The target was the C-terminal region of the TonB protein from Roseivirga pacifica. Its binding site combined a patch of β-strands with neighbouring loops, including a strongly hydrophobic stretch near the start of the chain.

Target sequence: MRLHIMFFLLVFIAASCKHSPPQTKNVRVHTSLPPHYPGGTAAWHNHVRSIIYRPKVDGRIYTGVVFLNFLVKTDSTVSDTQVVRGIHPTYDSLAVSILASSGPWVPATEKGQPVDARQAIRIVFPRLK

The starting design, a helical minibinder of 85 residues: DPAVEIMANVLEQQVKFAGGKVPRKVLRESAQAYLDGDFITSAALVVKSLAKEANVSPEALAEMVKPSQDMSDEEYEELKRKVAQ

A model of the two together, with the target as the first chain:
């Protein structure tokens, strides 16, 4: 099961001209993009897989999803990570560490210029088969 | 729910980068679906709202979402069905 879908809600309509749609030959250039991981979902999944494990806490192993939001800075670093929804403090800390060791991220651009912007992601702790 | 509001804020930022607008009510519904693990419904809610706002085909916008979300063919077919409703 693929569990590495990152929340990149992207790309749109910024070039839409409500009064006069452009002809297809001269496609408008989209210069505003959200922050993203280089190599996309596959690269992110490989990063997570290389580090992730399920710590045993008080005789238990937890499963579930840790939801994070974080700032991608124009210098490609991750900062100000927040746990939006977690499963256990130990797993939440591990998820934050996995994100903190990731990168470099591709910063957001606005009109072709790099800007700091927030992103959201999930770290999945799956059941063992 | 604080988690829904936080995720709706991130969604709103992403929509603004794309030059679109989505009503806050729809952003919350999409955020809730995302947190519930229903990523296709989450995407469909935003795509339908953006298509309505821009007066364009929801299916055309859905096609743009497939590569940006690294969506499988099966997931993309489900998205197409949902935006057609």
């Amino acid at each position: 099961m693929r569990l590495h879908i990152m929340f990149f809600l992207l790309v749109f309509i910024a070039a839409s001209c409500k009064h006069s749609p452009p002809q297809t030959k001269n496609v408008r250039v989209h210069t505003s993009l959200p922050p993203h991981y280089p190599g996309g979902t596959a690269a992110w999944h490989n990063h997570v897989r290389s580090i992730i494990y399920r710590p045993k806490v008080d005789g238990r192993i937890y499963t579930g999803v840790v939801f994070l939001n974080f700032l991608v800075k124009t210098d490609s670093t991750v900062s100000d990570t927040q746990v939006v929804r977690g499963i256990h403090p130990t797993y939440d800390s591990l998820a934050v560490s996995i994100l903190a060791s990731s990168g470099p991220w591709v910063p957001a651009t606005e009109k072709g210029q790099p800007v700091d912007a927030r992103q959201a992601i999930r770290i999945v702790f799956p059941r063992l088969k | 729910d604080p988690a829904v509001e936080i995720m709706a804020n991130v969604l709103e930022q992403q929509v603004k980068f794309a030059g679109g607008k989505v009503p806050r009510k729809v952003l919350r519904e999409s955020a809730q679906a995302y947190l519930d693990g229903d990523f296709i419904t989450s995407a469909a809610l935003v795509v339908k709202s953006l298509a309505k706002e821009a007066n364009v085909s929801p299916e055309a916008l859905a096609e743009m979402v497939k590569p940006s979300q690294d969506m499988s063919d099966e997931e993309y077919e489900e998205l197409k069905r949902k935006v057609a409703q």

At the outset, the binder's first helix lay across target Val84, Gln119 and Ala120. Near one end, binder Asp1 formed a salt bridge with target Arg85; near the other, binder Phe17 nestled among target Leu33, Pro34, Ala108, Val115 and Ala117. Binder Tyr34, Leu35 and Phe39 together covered target Phe67, Arg85 and Arg122, while the third and fourth helices met the hydrophobic stretch.

Each mutant was built from, and compared with, the best design so far, called the template. All structures and binding effects were computed rather than measured, and they may be mistaken.

## Mutant 1

Leu11Met and Gln14Asn, both in the first helix, made predicted binding stronger. The binder shifted: position 11 left target Phe7, and the shorter amide at position 14 rested against target Pro34 instead of hydrogen bonding to Gln119. Binder Leu61 also lost target Ile13. These changes, mostly losses, did not readily explain the gain. Both mutations entered the template.

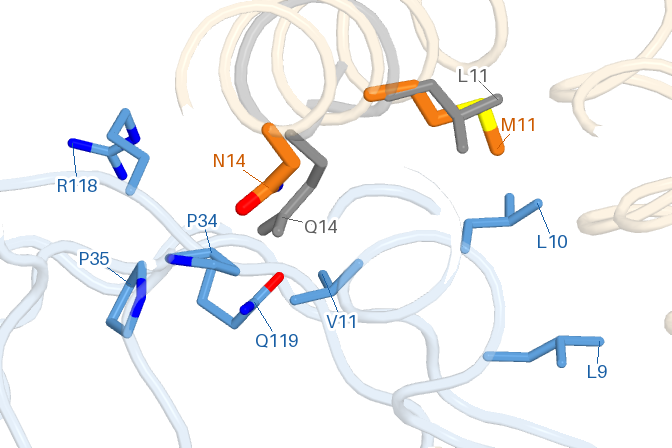
Gln14Asn and Leu11Met, with old side chains in gray, new ones in orange, and target residues, including Leu10, Pro34 and Gln119, in blue. In every panel, a dashed line is a polar contact in that particular model; only those that persist from model to model count as bonds in the text.

## Mutant 2

With Ala3Thr and Leu35Ile, the modelled interface deteriorated. Binder Thr3 kept target Val84 and added Arg85, whereas Ile35, in the second helix, held target Phe67 but lost Arg85. Binder Tyr34 also lost a hydrogen bond to target Arg122, so the cost may have come partly from disturbing a neighbour. Neither mutation was kept.

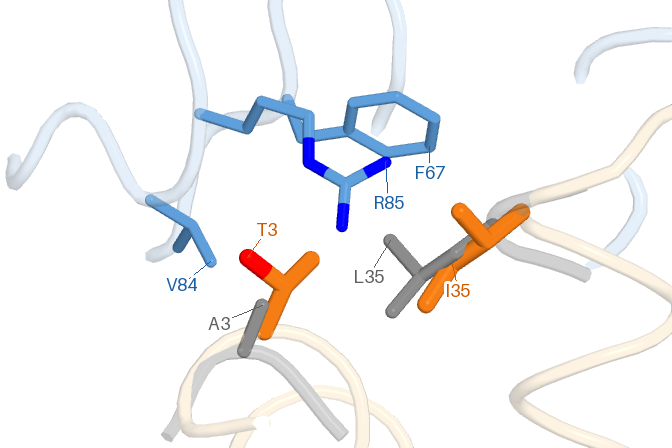
Leu35Ile and Ala3Thr with target Phe67, Val84 and Arg85.

## Mutant 3

The mutant carrying Asp1Pro and Met11Arg was predicted to bind far more weakly and was discarded. It could not be placed reliably on the target. Proline could not reproduce the salt bridge from binder Asp1 to target Arg85, and arginine may have brought a charge too near the hydrophobic stretch.

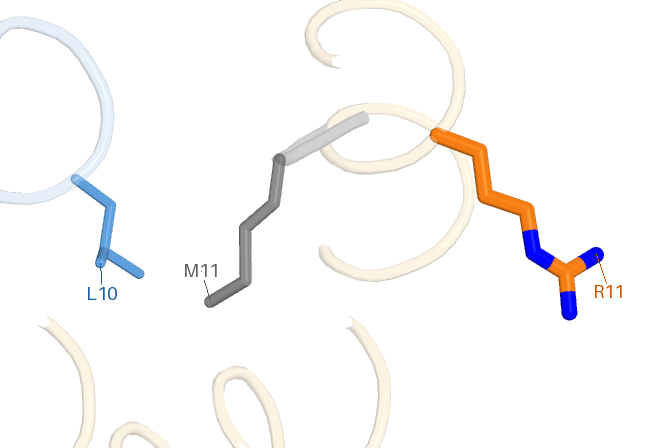
Met11Arg laid onto the template's pose, with target Leu10.

## Mutant 4

Ile6Met and Gln13Asn weakened predicted binding, and the template stood. Binder Met6 kept target Val84 but traded Asn69 for Gln82. Binder Gln13 had lain against target Ala117 and Arg118, hydrogen bonding to the latter's backbone. Asparagine made no lasting contact, probably because its amide sat one carbon short.

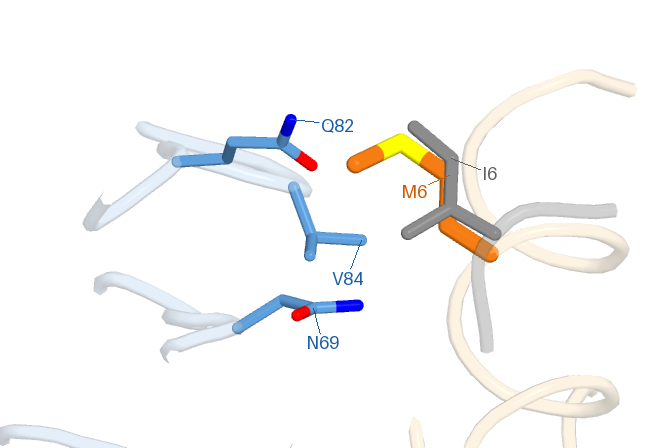
Ile6Met with target Asn69, Gln82 and Val84.

## Mutant 5

After Val10Ala and Ser68Gln, predicted binding was much weaker. Binder Val10 had covered target Gln119 and Ala120; in a shifted pose, alanine met Phe8 instead. In the fourth helix, the previously free position 68 gained packing and a backbone hydrogen bond with target Val11. Losing valine's bulk plausibly outweighed that gain, and the pair was dropped.

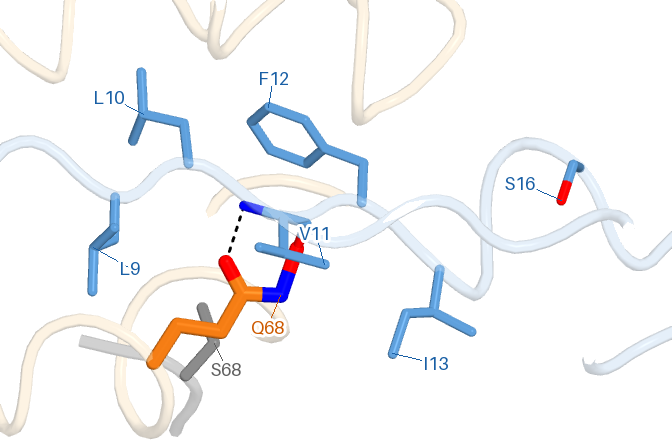
Ser68Gln with target Leu10, Val11 and Phe12.

## Mutant 6

Asn14Ala and Glu53Val caused the modelled interface to deteriorate sharply and were not retained. Binder Asn14 had rested on target Pro34, but alanine only grazed Leu10. Position 53, in the third helix, had no stable partner on the target in either form. Truncating Asn14 was thus the likelier cause, although it was not tested alone.

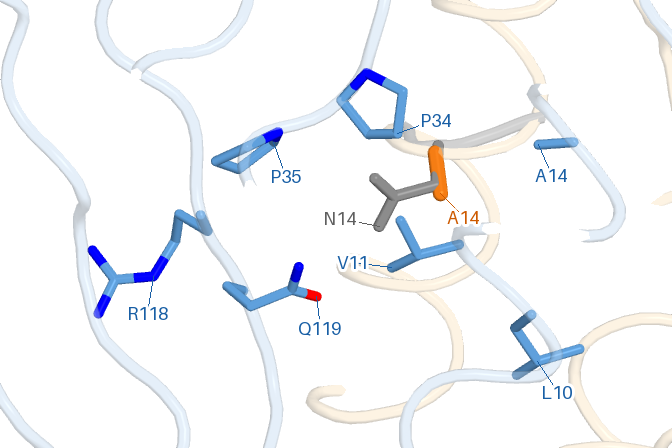
Asn14Ala with target Leu10, Pro34 and Gln119.

## Mutant 7

With Met7Ile and Glu75Ala, the binder was predicted to bind more tightly, and it became the template. Binder Ile7 kept target Val84 but gave up Ala120 as the pose moved. In the fifth helix, Ala75 lost glutamate's faint contact with target Leu3 and His4. The less flexible isoleucine may have suited the strand surface, but the contacts offered no clear explanation.

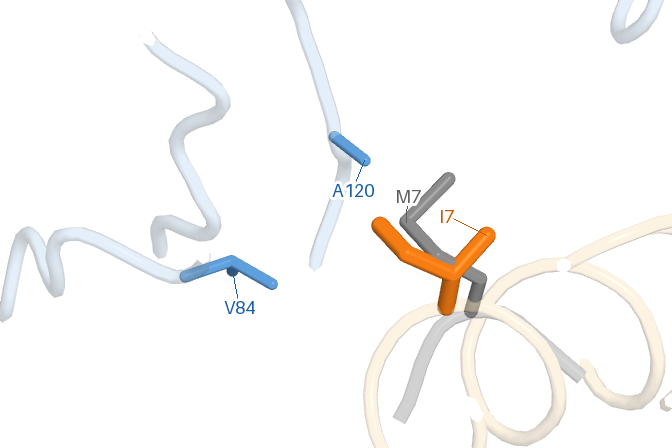
Met7Ile with target Val84 and Ala120.

## Mutant 8

Gln69Met and Met71Leu left predicted binding essentially unchanged. Binder position 69 exchanged a hydrogen bond to the backbone of target Leu9 for nonpolar contact with Val11, while loop position 71 stayed unengaged. As the binder moved, its Asp70 gained a hydrogen bond to target Thr41. Gains and losses apparently balanced, and the template was kept.

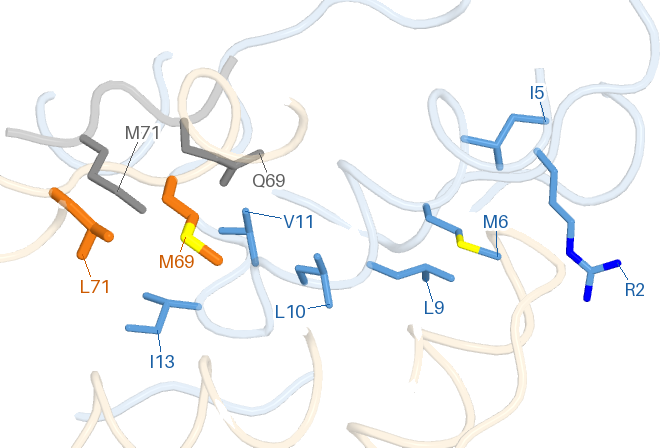
Gln69Met and Met71Leu with target Leu9, Leu10 and Val11.

## Mutant 9

Predicted binding was weaker with Ser30Arg and Ala43Val, in the second and third helices. Binder Arg30 merely brushed target Ile13, where serine had made no lasting contact, and Val43 lost alanine's slight touch on target Leu10. Both side chains grew without finding a firm partner, perhaps causing the accompanying shift in pose. Neither was carried forward.

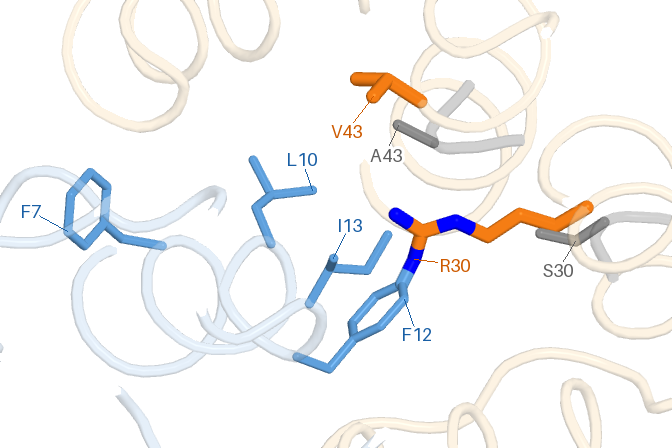
Ser30Arg and Ala43Val with target Phe7, Leu10, Phe12 and Ile13.

## Mutant 10

The Ala18Leu and Leu35Val mutant was predicted to bind about as tightly as the template, which stayed in place. Binder Leu18 reached target Val11 and Pro34, which alanine had not held, while the smaller Val35 kept target Arg85 but lost Phe67. Hydrophobic contact gained in one place may have offset that lost in another.

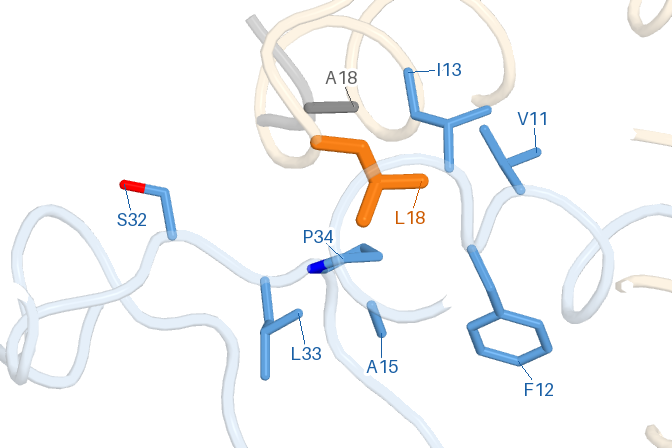
Ala18Leu with target Val11, Leu33 and Pro34.

## Mutant 11

Ile6Trp and Asp70Tyr made predicted binding far weaker and were set aside. Binder Trp6 added target Gln82 and Val84 to its Asn69 contact, and Tyr70 met target Leu9, His36 and Gly40, whereas aspartate had only skimmed Ala42. However, the binder moved: its Asn14 lost target Pro34 and a hydrogen bond to Gln119, and its Phe17 lost target Leu33. The large rings seemed to gain contacts at the expense of existing ones.

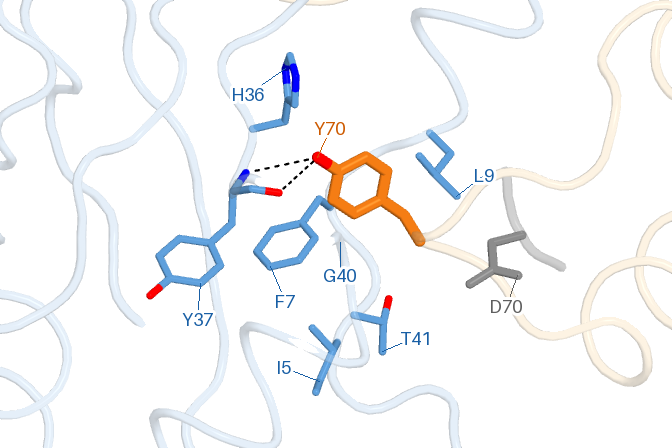
Asp70Tyr, with the old binder laid onto the new pose, near target Leu9, His36 and Gly40.

## Mutant 12

With Phe39Tyr and Ser68Glu, the modelled interface improved, and both joined the template. The ring at binder position 39 remained against target Arg122, now carrying a hydroxyl that may have suited this polar neighbour. Binder Glu68 reached target Phe12, presumably through its methylene groups, where serine had lacked a stable contact. Either mutation could have supplied the benefit.

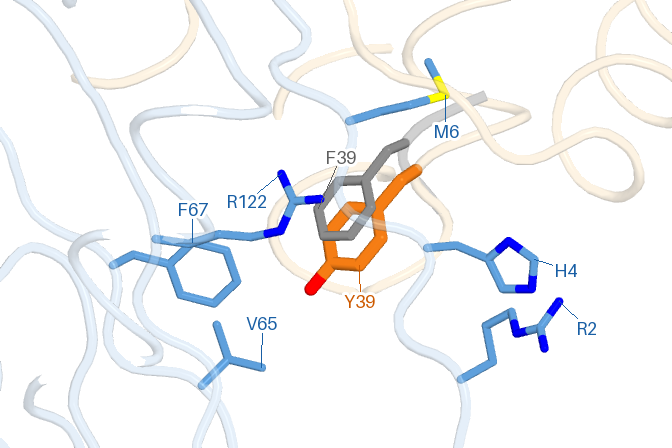
Phe39Tyr with target Val65, Phe67 and Arg122.

## Mutant 13

Asp1Glu and Asn14Pro gave much weaker predicted binding and were rejected. Despite keeping the charge, binder Glu1 lost the salt bridge and scarcely met target Arg85. Binder Pro14 lost both target Pro34 and the hydrogen bond to Gln119, only grazing Val11. Proline lacks a backbone amide hydrogen and may have distorted the helix; nearby binder Phe17 lost target Ser32 and Leu33 as the pose changed.

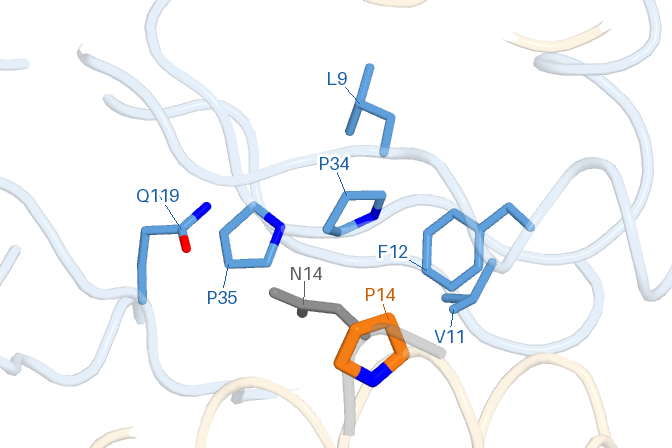
Asn14Pro with target Val11, Pro34 and Gln119.

## Mutant 14

Carrying Val10Asn and Val65Ala, the binder was predicted to bind more weakly. Its Asn10 hydrogen bonded to target Gln119 and the Arg118 backbone but lost Phe8, and binder Asn14 lost its own bond to Gln119. In the fourth helix, Ala65 retained little of valine's contact with target Leu10. New polar bonds apparently failed to repay the lost packing, and the template stood.

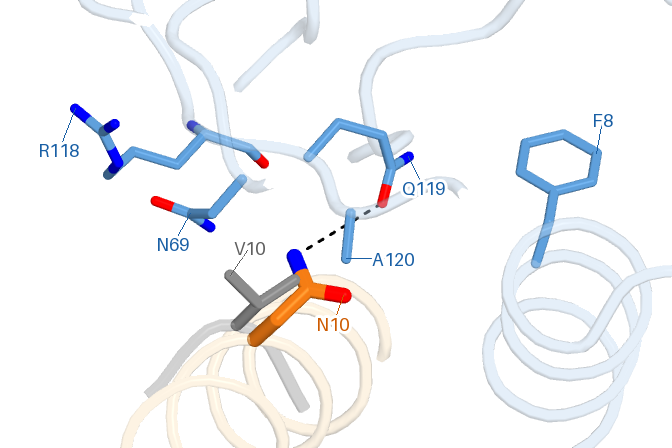
Val10Asn with target Phe8, Arg118, Gln119 and Ala120.

## Mutant 15

Predicted binding became far weaker with Ala3Pro and Val10Pro, which were discarded. Binder Ala3 had lightly touched target Val84 and Arg85, while Val10 had sat against target Phe8, Gln119 and Ala120. No trustworthy arrangement of the mutant complex emerged. The prolines, especially the one in mid-helix, probably disrupted the first helix.

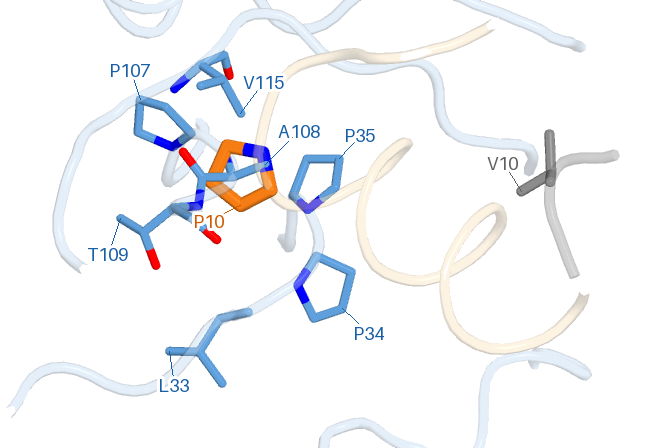
Val10Pro laid onto the template's pose, with target Leu33, Pro34 and Ala108.

## Mutant 16

The modelled interface deteriorated after Phe17Val and Gln69Thr. Binder Val17 still met target Ser32, Leu33 and Pro34 but no longer spanned across to Ala108 and Ala117. Binder Thr69 stayed against target Leu9, losing the hydrogen bond to its backbone and the contact with Leu10. Both replacements appeared too short, and neither was kept.

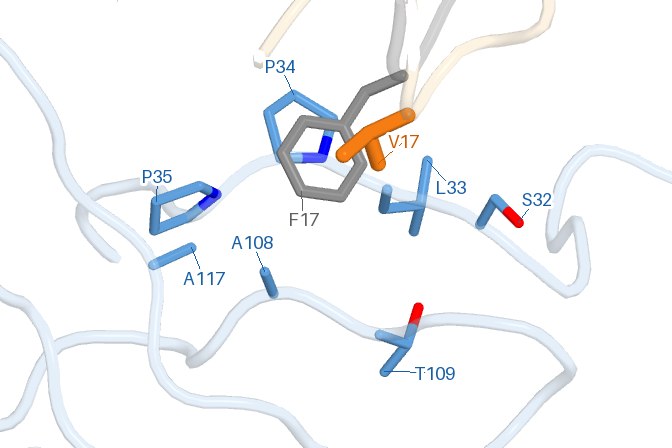
Phe17Val with target Leu33, Pro34, Ala108 and Ala117.

## Mutant 17

Asp1Gln and Met11Leu weakened predicted binding, leaving the template unchanged. The binder's neutral Gln1 lost the salt bridge to target Arg85. Its Met11 had by now settled on target Phe8, whereas the restored leucine only brushed Leu10. The result was consistent with a preference for aspartate, methionine or both.

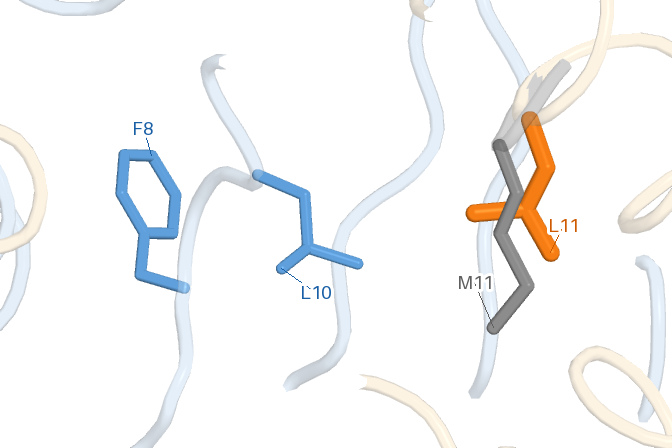
Met11Leu with target Phe8 and Leu10.

## Mutant 18

The Ile7Tyr and Glu74His mutant was predicted to bind more weakly and was not adopted. Binder Tyr7 kept target Val84, added Phe67 and Ala120, and hydrogen bonded to the backbones of Leu68 and Ile121. Yet it left target Phe8, and in the shifted pose binder Gln69 lost target Leu10. Binder position 74 remained unengaged. The bulky ring may have favored the strands at the expense of the hydrophobic stretch.

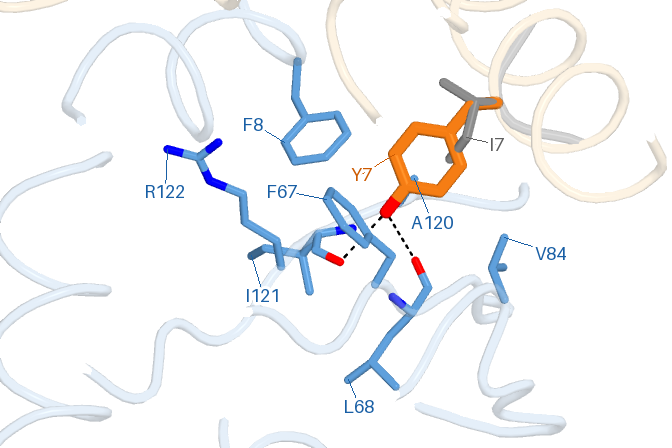
Ile7Tyr with target Phe8, Phe67, Leu68, Val84 and Ile121.

## Mutant 19

With Phe17Tyr and Tyr34Phe, predicted binding was weaker, and the template was retained. Binder Tyr17 preserved the ring's contacts and added a hydrogen bond to target Glu110. Binder Phe34 still lay against target Phe67 and Arg122 but lost Phe8 and the hydrogen bond to Arg122. The hydroxyl removed may have been worth more than the one added, although the pose also moved.

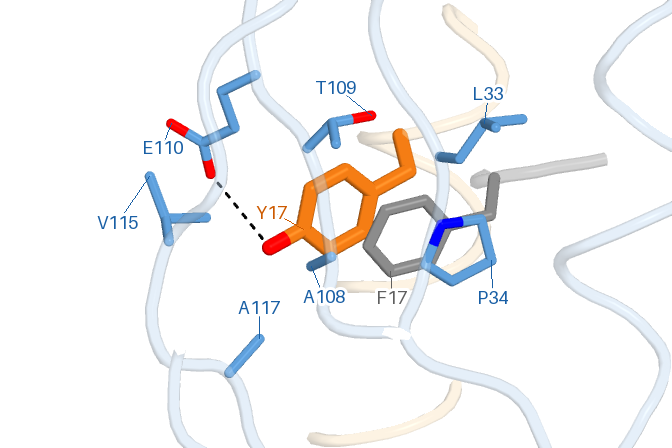
Phe17Tyr with target Leu33, Pro34, Ala108 and Glu110.

## What the predictions favored

The best design was mutant 12, which carried Met7Ile, Leu11Met, Gln14Asn, Phe39Tyr, Ser68Glu and Glu75Ala. Its predicted binding was far stronger than the starting design's, and its interface was modelled with confidence.

Final sequence: DPAVEIIANVMEQNVKFAGGKVPRKVLRESAQAYLDGDYITSAALVVKSLAKEANVSPEALAEMVKPEQDMSDEAYEELKRKVAQ

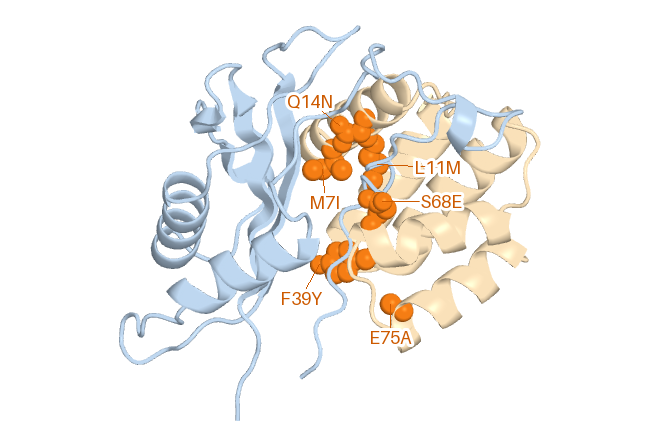
The final complex, with the target in pale blue, the binder in pale orange and side chains that differ from the start as orange spheres.

Because mutations came in pairs, preferences at single positions remained inferences. The predictions favored a first helix with medium-sized hydrophobic side chains, Ile6, Ile7, Val10 and Met11, spread over target Phe8, Asn69, Val84, Gln119 and Ala120, followed by an aromatic ring at position 17 spanning from target Pro34 to Ala117. Polar binder residues appeared to need a particular reach: Asp1 for target Arg85, Gln13 for the backbone of target Arg118, and Asn14 for target Pro34 and Gln119.

Beyond that helix, the favored binder placed Tyr34, Leu35 and Tyr39 around target Phe67, Arg85 and Arg122, with Tyr34 supplying a hydrogen bond. Its Val65, Glu68 and Gln69 were long enough to engage the target's hydrophobic stretch.

The predictions argued against proline in the first helix, arginine at binder position 11, shortening the final side chains at 10, 13, 14 or 17, and large rings at 6 or 7. Extra hydrogen bonds or packing generally brought no predicted benefit when established contacts were lost in exchange.